Side-chain substitutions in a nanobody against a histidine phosphatase family protein

The surface covered by the nanobody consisted mostly of loops, with a few helical positions, and mixed charged side chains with aromatic ones. It belonged to a histidine phosphatase family protein from Actinomycetota, of which the sequence shown may be a single domain. All structures and binding outcomes reported here came from computation, and none was measured.

Target sequence: MQLLLIRHGQSANNQVEAETGHGRDRVPDPHLTDLGRRQAQRLADHVAAGALPRPEVLFTSLMHRAVETAAPLAHALDLPLRGHTLLHEVNGVYTGAYTGLSTRGTPVPGSPAAVLHGITDRLQWPADADADGWYRRPFELPGDAWARALAVAAEFRDRFGDSGTTVGMVTHAWFSQYLLRALADWPPADDGDLPTWLELGNTGNVLVELDGVPGQARVLWLNRLDHLRPDELSS

Starting nanobody sequence: EVQLVESGGGLVQPGGSLRLSCAASGGTIRFYEIGWFRQAPGKEREFVAAIKTSDGTTAYADSVKGRFTISADNSKNTAYLQMNSLKPEDTAVYYCAKRRSDVWDDWGQGTLVTVSS

Folding the sequences together gives this model.
């Protein structure tokens, strides 16, 4: 199989952090900015023009910013957009915390199916998600994100690894660190620490070729951004 | 394993200056966000300043803006907090930490700053 892994476009939280230098004023499940929507459209046009491998199956994180990024691509490819409960960013959906002795957030439910279907009618709701909110887990620590990445890597390898299928996946910068490592049998350091960082800009993409054998992976590129103009770049 | 060690704390008079250092070992600070926090007796630990070592982007708590400056020297694997115009309210144990996703981690042991006449 080939995996085209895509980071979501610029979100409101990405913009706030770029402007303020910190994440104190973050919201739990940000939307795309106007720049983020433009980045998502440019990615979709680039794939449709044959400049990237064409996905035959398209998955997305159920975070708002990921569904909003994937929607133009699903439309351009005339594909169903498959929601997936385990493609979300590290920590999950949460409120509060960035202050005091604890930086733990309080977990909150993800958006209801009805809200996310409002972004695109192509969205297929996963069978394992509650229709009233897809995120029902605790605040996720980096070590738990590693375990989730192992589960996702095993799932996609089992479903597609022995096929010639090109799979598209819209996900997040921090989760991609763990998922790419899980695919490559390259564990993080102690407690899920990431001493090596795989840079991935907003709508940046990675191409991985893999088979059904655990740990067999070829990274063909990292952080491809040639669909964007220089003034459209963001992190 | 990355370890952070704070130094440069001490006793200083109101209006004085101190420079704190956050030296890293067992790994690099490059590509990480490094933060300074402080805890006064009987109070919660509060954010003071942060720097993204990759591009030099900084952030400050309102209580320290214009008085404190955070910097990093990637070649020395060290972050700094320059504290000017110190007030008795700045008396605290100062900690540095590394940001891992939305979590501050790898906390140092702290260095005491006392501002008193």
């Amino acid at each position: 199989m080939q995996l085209l892994l895509i980071r979501h476009g610029q979100s409101a939280n990405n913009q706030v952090e770029a402007e303020t230098g910190h994440g104190r004023d973050r919201v739990p499940d940000p939307h795309l900015t106007d720049l983020g929507r433009r980045q998502a459209q440019r990615l979709a046009d680039h794939v449709a023009a044959g400049a990237l491998p064409r996905p035959e199956v398209l998955f997305t994180s159920l975070m708002h910013r990921a569904v909003e990024t994937a929607a133009p691509l699903a439309h351009a490819l005339d594909l169903p957009l498959r929601g997936h409960t385990l493609l979300h960013e590290v920590n999950g959906v949460y409120t509060g915390a960035y202050t005091g002795l604890s930086t733990r957030g309080t977990p909150v439910p993800g958006s209801p199916a009805a809200v996310l279907h409002g972004i695109t009618d192509r969205l297929q709701w996963p069978a394992d998600a509650d229709a009233d909110g897809w995120y029902r887990r605790p605040f996720e620590l980096p070590g738990d994100a590693w375990a989730r990445a192992l589960a996702v890597a095993a799932e996609f390898r089992d479903r597609f690894g022995d096929s010639g299928t090109t799979v598209g996946m819209v996900t997040h910068a921090w989760f991609s660190q763990y998922l790419l490592r899980a695919l490559a049998d390259w564990p993080p350091a102690d407690d899920g620490d990431l001493p090596t960082w795989l840079e991935l800009g907003n709508t940046g993409n990675v191409l991985v070729e893999l088979d059904g054998v655990p740990g067999q992976a070829r990274v063909l590129w990292l952080n491809r951004l040639d669909h964007l103009r220089p003034d459209e770049l963001s992190s | 394993e990355v370890q952070l060690v704070e130094s440069g704390g001490g006793l200083v008079q109101p209006g004085g200056s101190l420079r704190l250092s956050c030296a890293a070992s067992g790994g690099t600070i490059r590509f990480y966000e490094i933060g300074w926090f402080r805890q006064a007796p009987g109070k919660e630990r509060e954010f003071v300043a942060a720097i993204k070592t990759s591009d030099g982007t900084t952030a400050y708590a309102d209580s320290v803006k214009g008085r404190f400056t955070i910097s990093a020297d990637n070649s020395k694997n060290t972050a700094y907090l320059q504290m000017n115009s110190l007030k008795p309210e700045d008396t605290a144990v100062y900690y540095c930490a590394k940001r891992r996703s939305d979590v501050w981690d790898d906390w140092g042991q702290g260095t005491l700053v006392t501002v008193s006449s």

Residues were numbered sequentially along each chain, without an antibody numbering scheme. In the starting model, the binder's third complementarity-determining region (CDR3) supplied most of the interface, with additions from CDR1, CDR2 and the framework. Each round made one substitution in the running best and compared the variant with it.

Round 1 tested K98A, which removed a CDR3 lysine that formed a salt bridge with target Asp193. The calculation disfavored the substitution, and the starting design remained the running best. The variant could not be placed reliably on the target, so loss of the charge pair was a likely cause but only an inference.

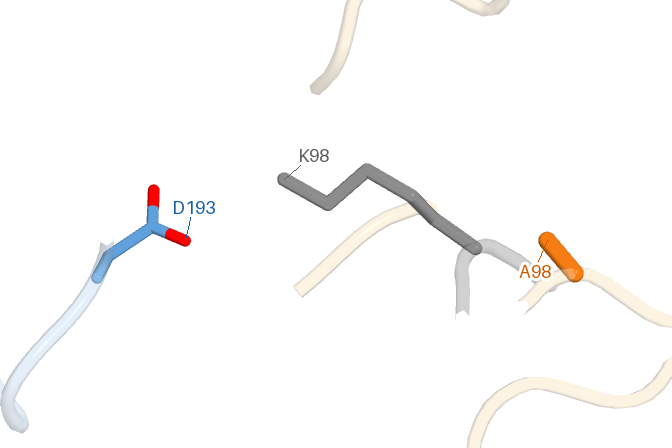
K98A is shown beside target Asp193, with the old side chain in gray, the new one in orange and the target in blue. Throughout, dashed lines are the polar contacts of just the one model drawn; some don't hold up in repeat predictions, and the text doesn't count them.

In round 2, S101G replaced a CDR3 serine that lay against target Val90 and Trp174 and hydrogen-bonded to target Asn91. This variant was disfavored and dropped, and its binding geometry was uncertain. Glycine has no side chain to occupy that space, and it may also have made the loop more flexible.

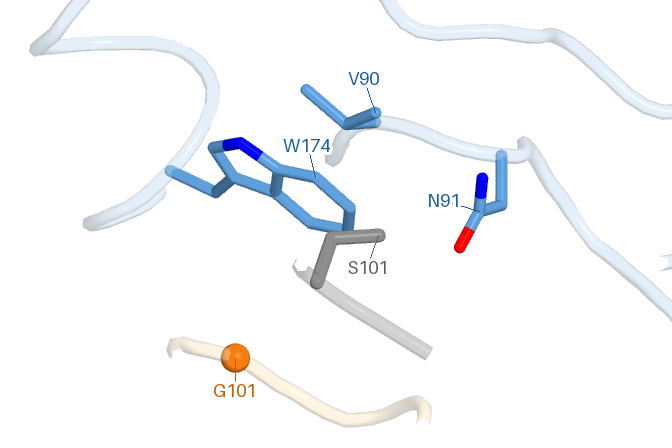
S101G is shown with target Val90, Asn91 and Trp174.

Round 3 changed the same serine, next to target Val90, Asn91 and Trp174, through S101N. The calculation favored the running best over this variant, for which no dependable arrangement emerged. Asparagine can also form hydrogen bonds, so that ability alone was apparently not enough to replace serine.

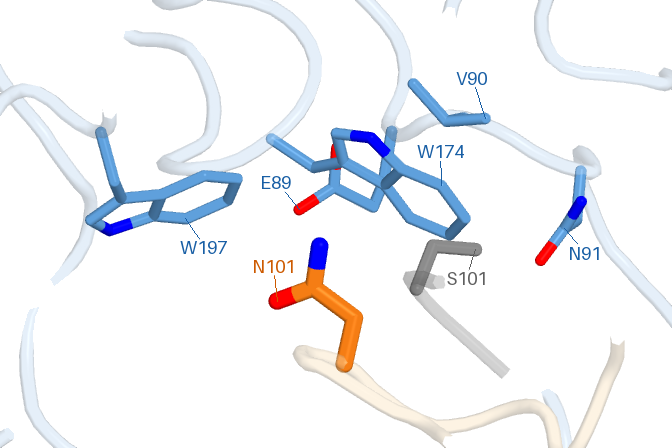
S101N is shown among target Glu89, Val90, Asn91, Trp174 and Trp197.

Round 4 moved to CDR2 with K52L, at a lysine that rested against target Glu17 and formed a salt bridge with it. Leucine was disfavored, and the lysine stayed. The variant's contacts were unresolved, but a hydrocarbon side chain cannot pair with a carboxylate and probably suited this acidic spot poorly.

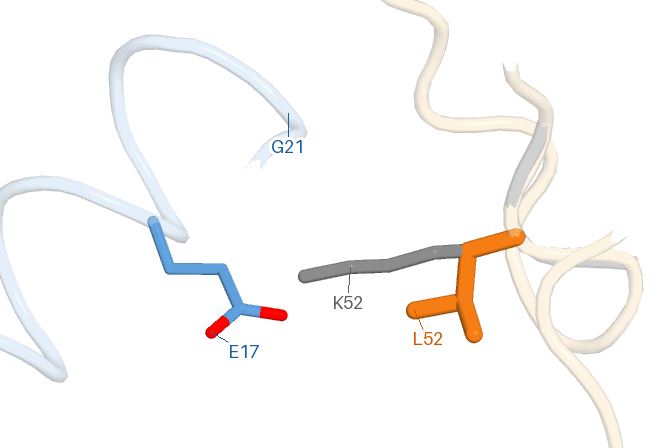
K52L is overlaid on the earlier design's pose, near target Glu17 and Gly21.

The substitution in round 5 was D102I. This CDR3 aspartate formed a salt bridge with target Arg26, touched and hydrogen-bonded to target Tyr94, and bonded through its backbone to target Asn91. The calculation disfavored isoleucine, which was not retained. No trustworthy complex resulted; a plausible cost was the placement of a nonpolar, branched group where the target offered polar partners.

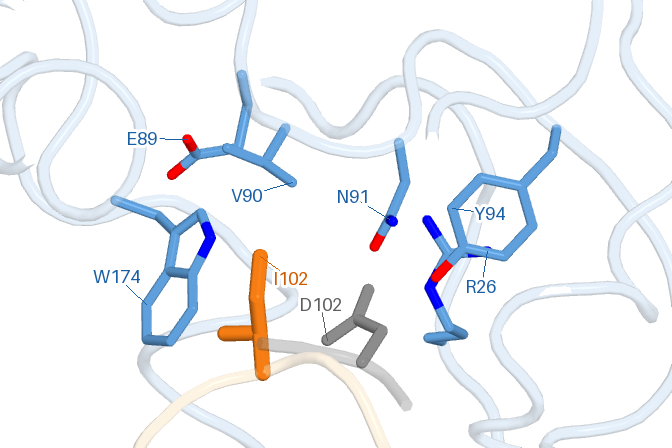
D102I is shown with target residues including Arg26, Asn91 and Tyr94.

Round 6 introduced W104S at a CDR3 tryptophan that lay against target Tyr98 and Thr103. The change was disfavored and set aside. Although the variant had no well-defined placement, serine was presumably too small to cover the surface that the indole ring had covered.

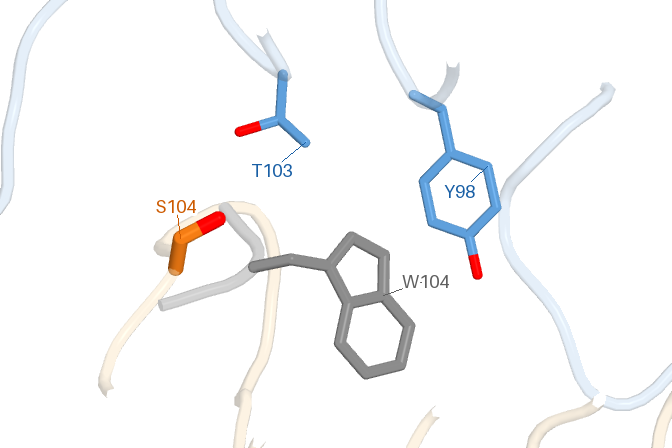
W104S is overlaid on the earlier design's pose, beside target Tyr98 and Thr103.

In round 7, Y32A shortened a CDR1 tyrosine that contacted target Leu194 and hydrogen-bonded to its backbone. The calculation was essentially indifferent, and the running best kept its tyrosine. The alanine variant could not be positioned with confidence, and the contacts did not explain why removing the ring cost so little.

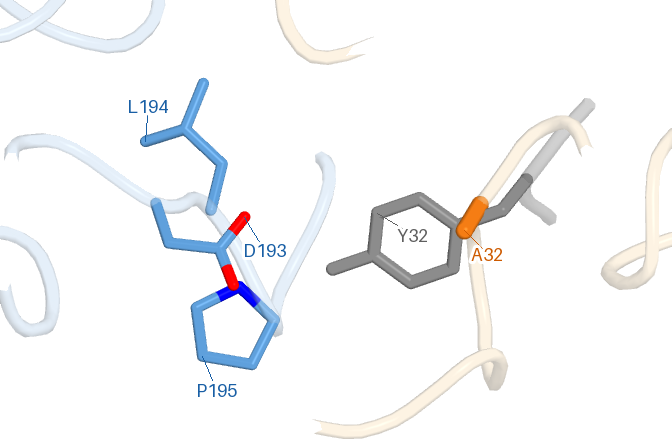
Y32A is shown with target Asp193, Leu194 and Pro195.

Round 8 applied E33N to a CDR1 glutamate that sat close to the like charge of target Glu17. The neutral replacement was disfavored by the calculation and discarded. Its bound arrangement was uncertain, and the starting contacts offered no explanation, since removing an apparent repulsion might have been expected to help.

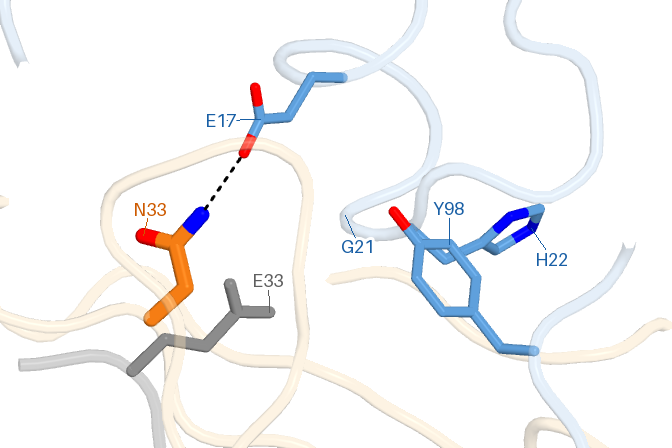
E33N is shown near target Glu17, Gly21, His22 and Tyr98.

Round 9 tested R99S at a CDR3 arginine that formed a salt bridge with target Glu17. The calculation favored keeping the arginine. New contacts could not be assigned, but the result resembled that at binder Lys52 and suggested that positive charge near this target glutamate was useful.

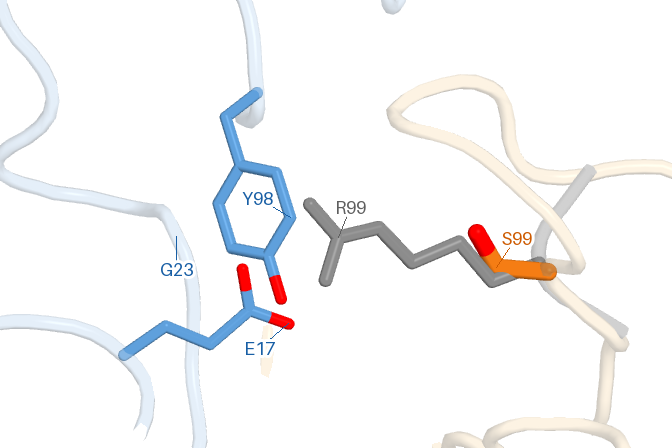
R99S is overlaid on the earlier design's pose, with target Glu17, Gly23 and Tyr98.

In round 10, T58N altered a CDR2 threonine that had no consistent contact with the target. The variant was disfavored and was not carried forward. It lacked a reliable placement, and interface contacts did not account for the outcome; an indirect effect on the shape of CDR2 was one possibility.

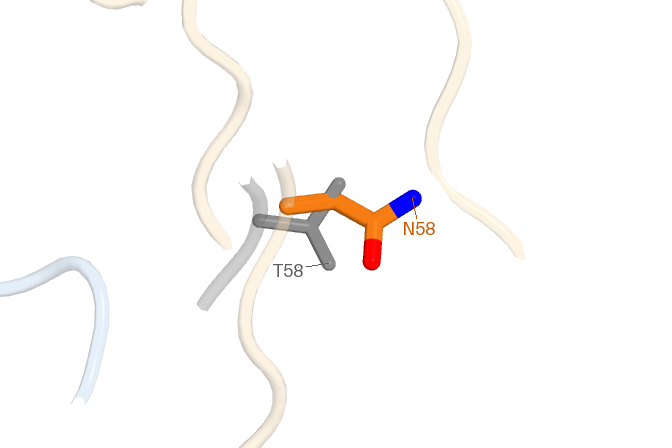
T58N is shown with no target residue close enough to be drawn.

Round 11 made the substitution V103I in CDR3, where valine touched target Phe139. The result was about even, leaving the running best unchanged. Isoleucine still met Phe139, but the binder shifted, bringing its Phe47 against target Gly21. Binder Lys52 lost its salt bridge to target Glu17, binder Arg100 its close packing with target Asp193, and binder Asp102 its hydrogen bond to target Tyr94. The gains and losses may have roughly cancelled.

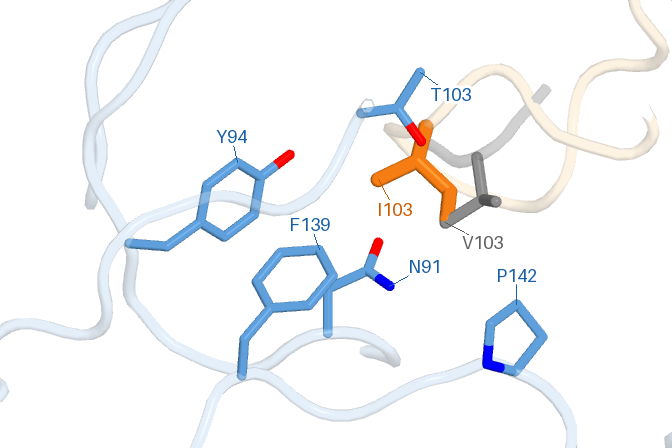
V103I is shown with target Asn91, Tyr94, Thr103, Phe139 and Pro142.

Round 12 returned with S101L to the serine that contacted target Val90, Asn91 and Trp174. Leucine was neither favored nor disfavored, and serine was retained. The variant's geometry was unresolved. Tolerance of leucine nevertheless argued against a strict need for small size or a side-chain hydrogen bond, perhaps because nonpolar contact could compensate.

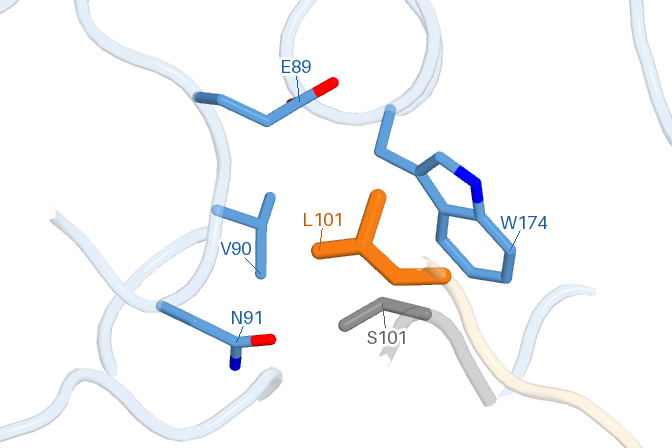
S101L is shown among target Glu89, Val90, Asn91 and Trp174.

In round 13, R99L replaced the arginine paired with target Glu17 by a sizeable nonpolar residue. The calculation disfavored it, so the arginine remained. No convincing bound model was obtained. With both serine and leucine disfavored here, the charge or reach of arginine seemed to be what mattered.

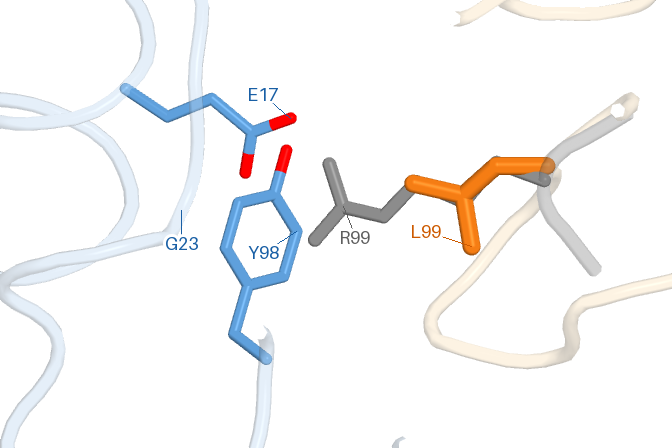
R99L is overlaid on the earlier design's pose, with target Glu17, Gly23 and Tyr98.

Round 14 tested S101T, adding a methyl group to the serine beside target Val90, Asn91 and Trp174. Threonine was disfavored and dropped, and its contacts could not be established. Branching next to the backbone may have suited the loop poorly. Neither size nor polarity alone explained the pattern across glycine, asparagine, leucine and threonine.

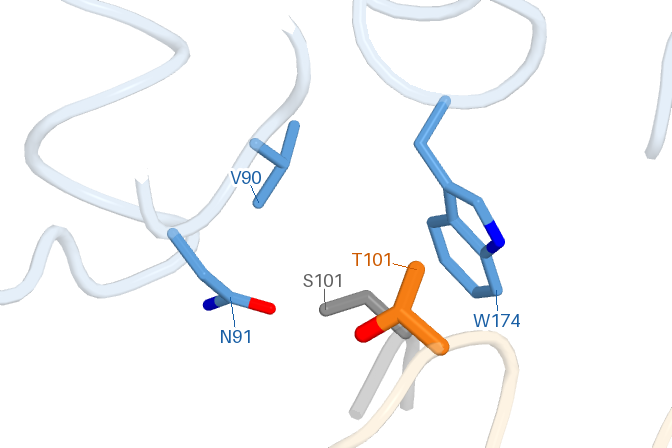
S101T is overlaid on the earlier design's pose, beside target Val90, Asn91 and Trp174.

Round 15 introduced R100Y in CDR3. The arginine lay along target Asp193, formed a salt bridge with it, and hydrogen-bonded to the backbone of target Asp191. The calculation favored the substitution, and the variant became the running best. Binder Tyr100 occupied a different patch, against target Val90, Asn91, Pro142, Trp174 and Tyr178. Seating an aromatic ring among these largely nonpolar groups probably outweighed the lost charge pair.

Neighboring residues adjusted as well. Binder Val103 gained contact with target Tyr94, and binder Asp102 settled against target Arg26 while coming near the like charge of target Glu17. Asp102 also lost its hydrogen bond and contact with target Tyr94, and binder Ser101 lost its hydrogen bond to target Asn91, which suggested that these bonds were dispensable.

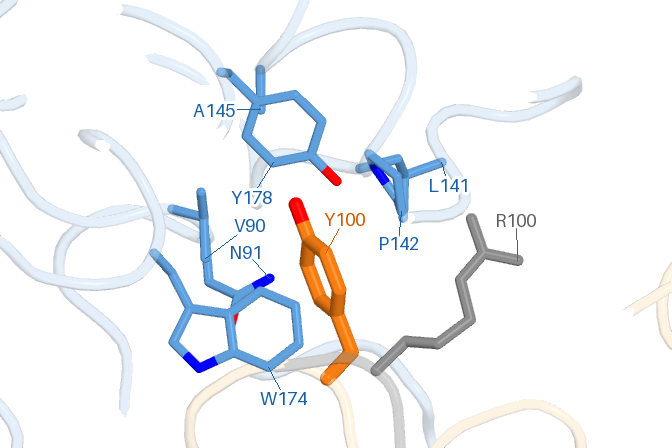
R100Y is shown with target residues including Val90, Asn91, Pro142, Trp174 and Tyr178.

In round 16, F31W was added to the design carrying R100Y, at a CDR1 phenylalanine that touched target Pro195. Tryptophan was favored by the calculation and carried forward. It hydrogen-bonded to the backbone of Pro195 and rested against target Trp197. The indole offers both a larger aromatic face and a hydrogen-bond donor that phenylalanine lacks, and either could have contributed.

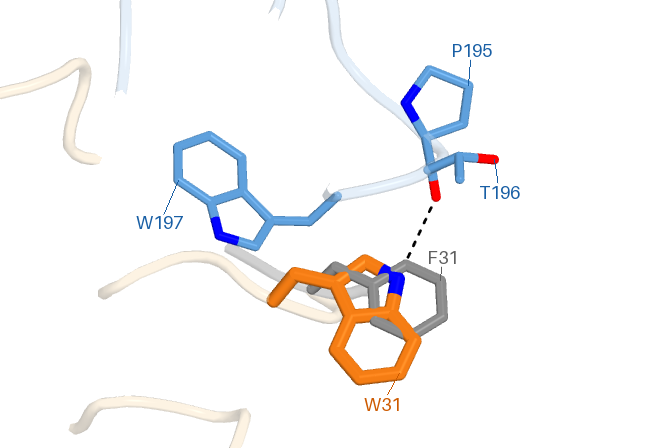
F31W is shown beside target Pro195, Thr196 and Trp197.

Round 17 placed A59N in the design carrying R100Y and F31W. This CDR2 alanine contacted target Gly21 and His22. The calculation favored asparagine, and the variant became the running best. The new side chain stayed against His22, no longer met Gly21, and formed a hydrogen bond with target Arg24. Its amide likely helped by engaging a polar partner that a methyl group could not.

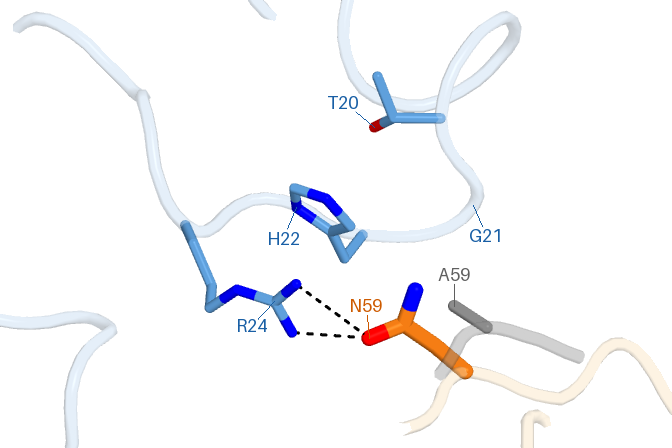
A59N is shown with target Thr20, Gly21, His22 and Arg24.

The best design overall combined F31W, A59N and R100Y. The calculation favored it over the starting design by a large margin, although confidence in its predicted interface was only moderate.

Final nanobody sequence: EVQLVESGGGLVQPGGSLRLSCAASGGTIRWYEIGWFRQAPGKEREFVAAIKTSDGTTNYADSVKGRFTISADNSKNTAYLQMNSLKPEDTAVYYCAKRYSDVWDDWGQGTLVTVSS

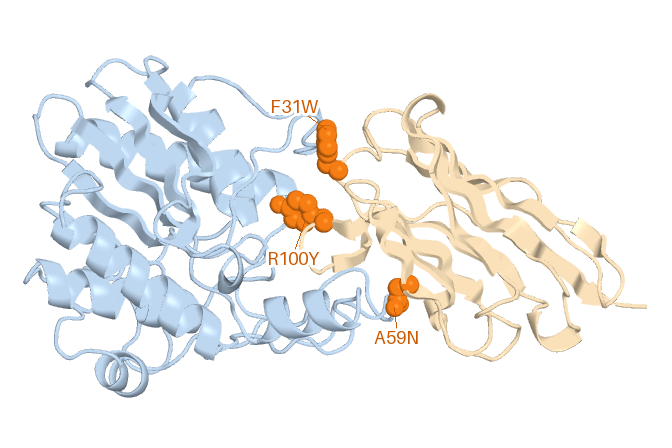
The whole final complex is shown with the target in pale blue, the binder in pale orange and the side chains that differ from the start as orange spheres.

Taken together, the predictions favored a binder that brought aromatic side chains to the target's aromatic patches. These were tyrosine at binder position 100 against target Trp174, Tyr178 and their neighbors, tryptophan at 31 against target Trp197, and tryptophan at 104 against target Tyr98. Around them, the predictions favored matched polar groups: binder Lys52 and Arg99 for target Glu17, binder Lys98 for target Asp193, binder Asp102 for target Arg26, and binder Asn59 for target Arg24.

Alanine at binder position 32, leucine at 101 and isoleucine at 103 were tolerated in the starting design without a predicted gain. The predictions weighed against the uncharged replacements tried at 52, 98, 99 and 102, against serine at 104, and against glycine, asparagine or threonine at 101. They also disfavored asparagine at 33 and 58, for reasons the contacts did not reveal. Giving up a salt bridge was favored only at position 100, where the modelled replacement found a substantial contact surface of its own.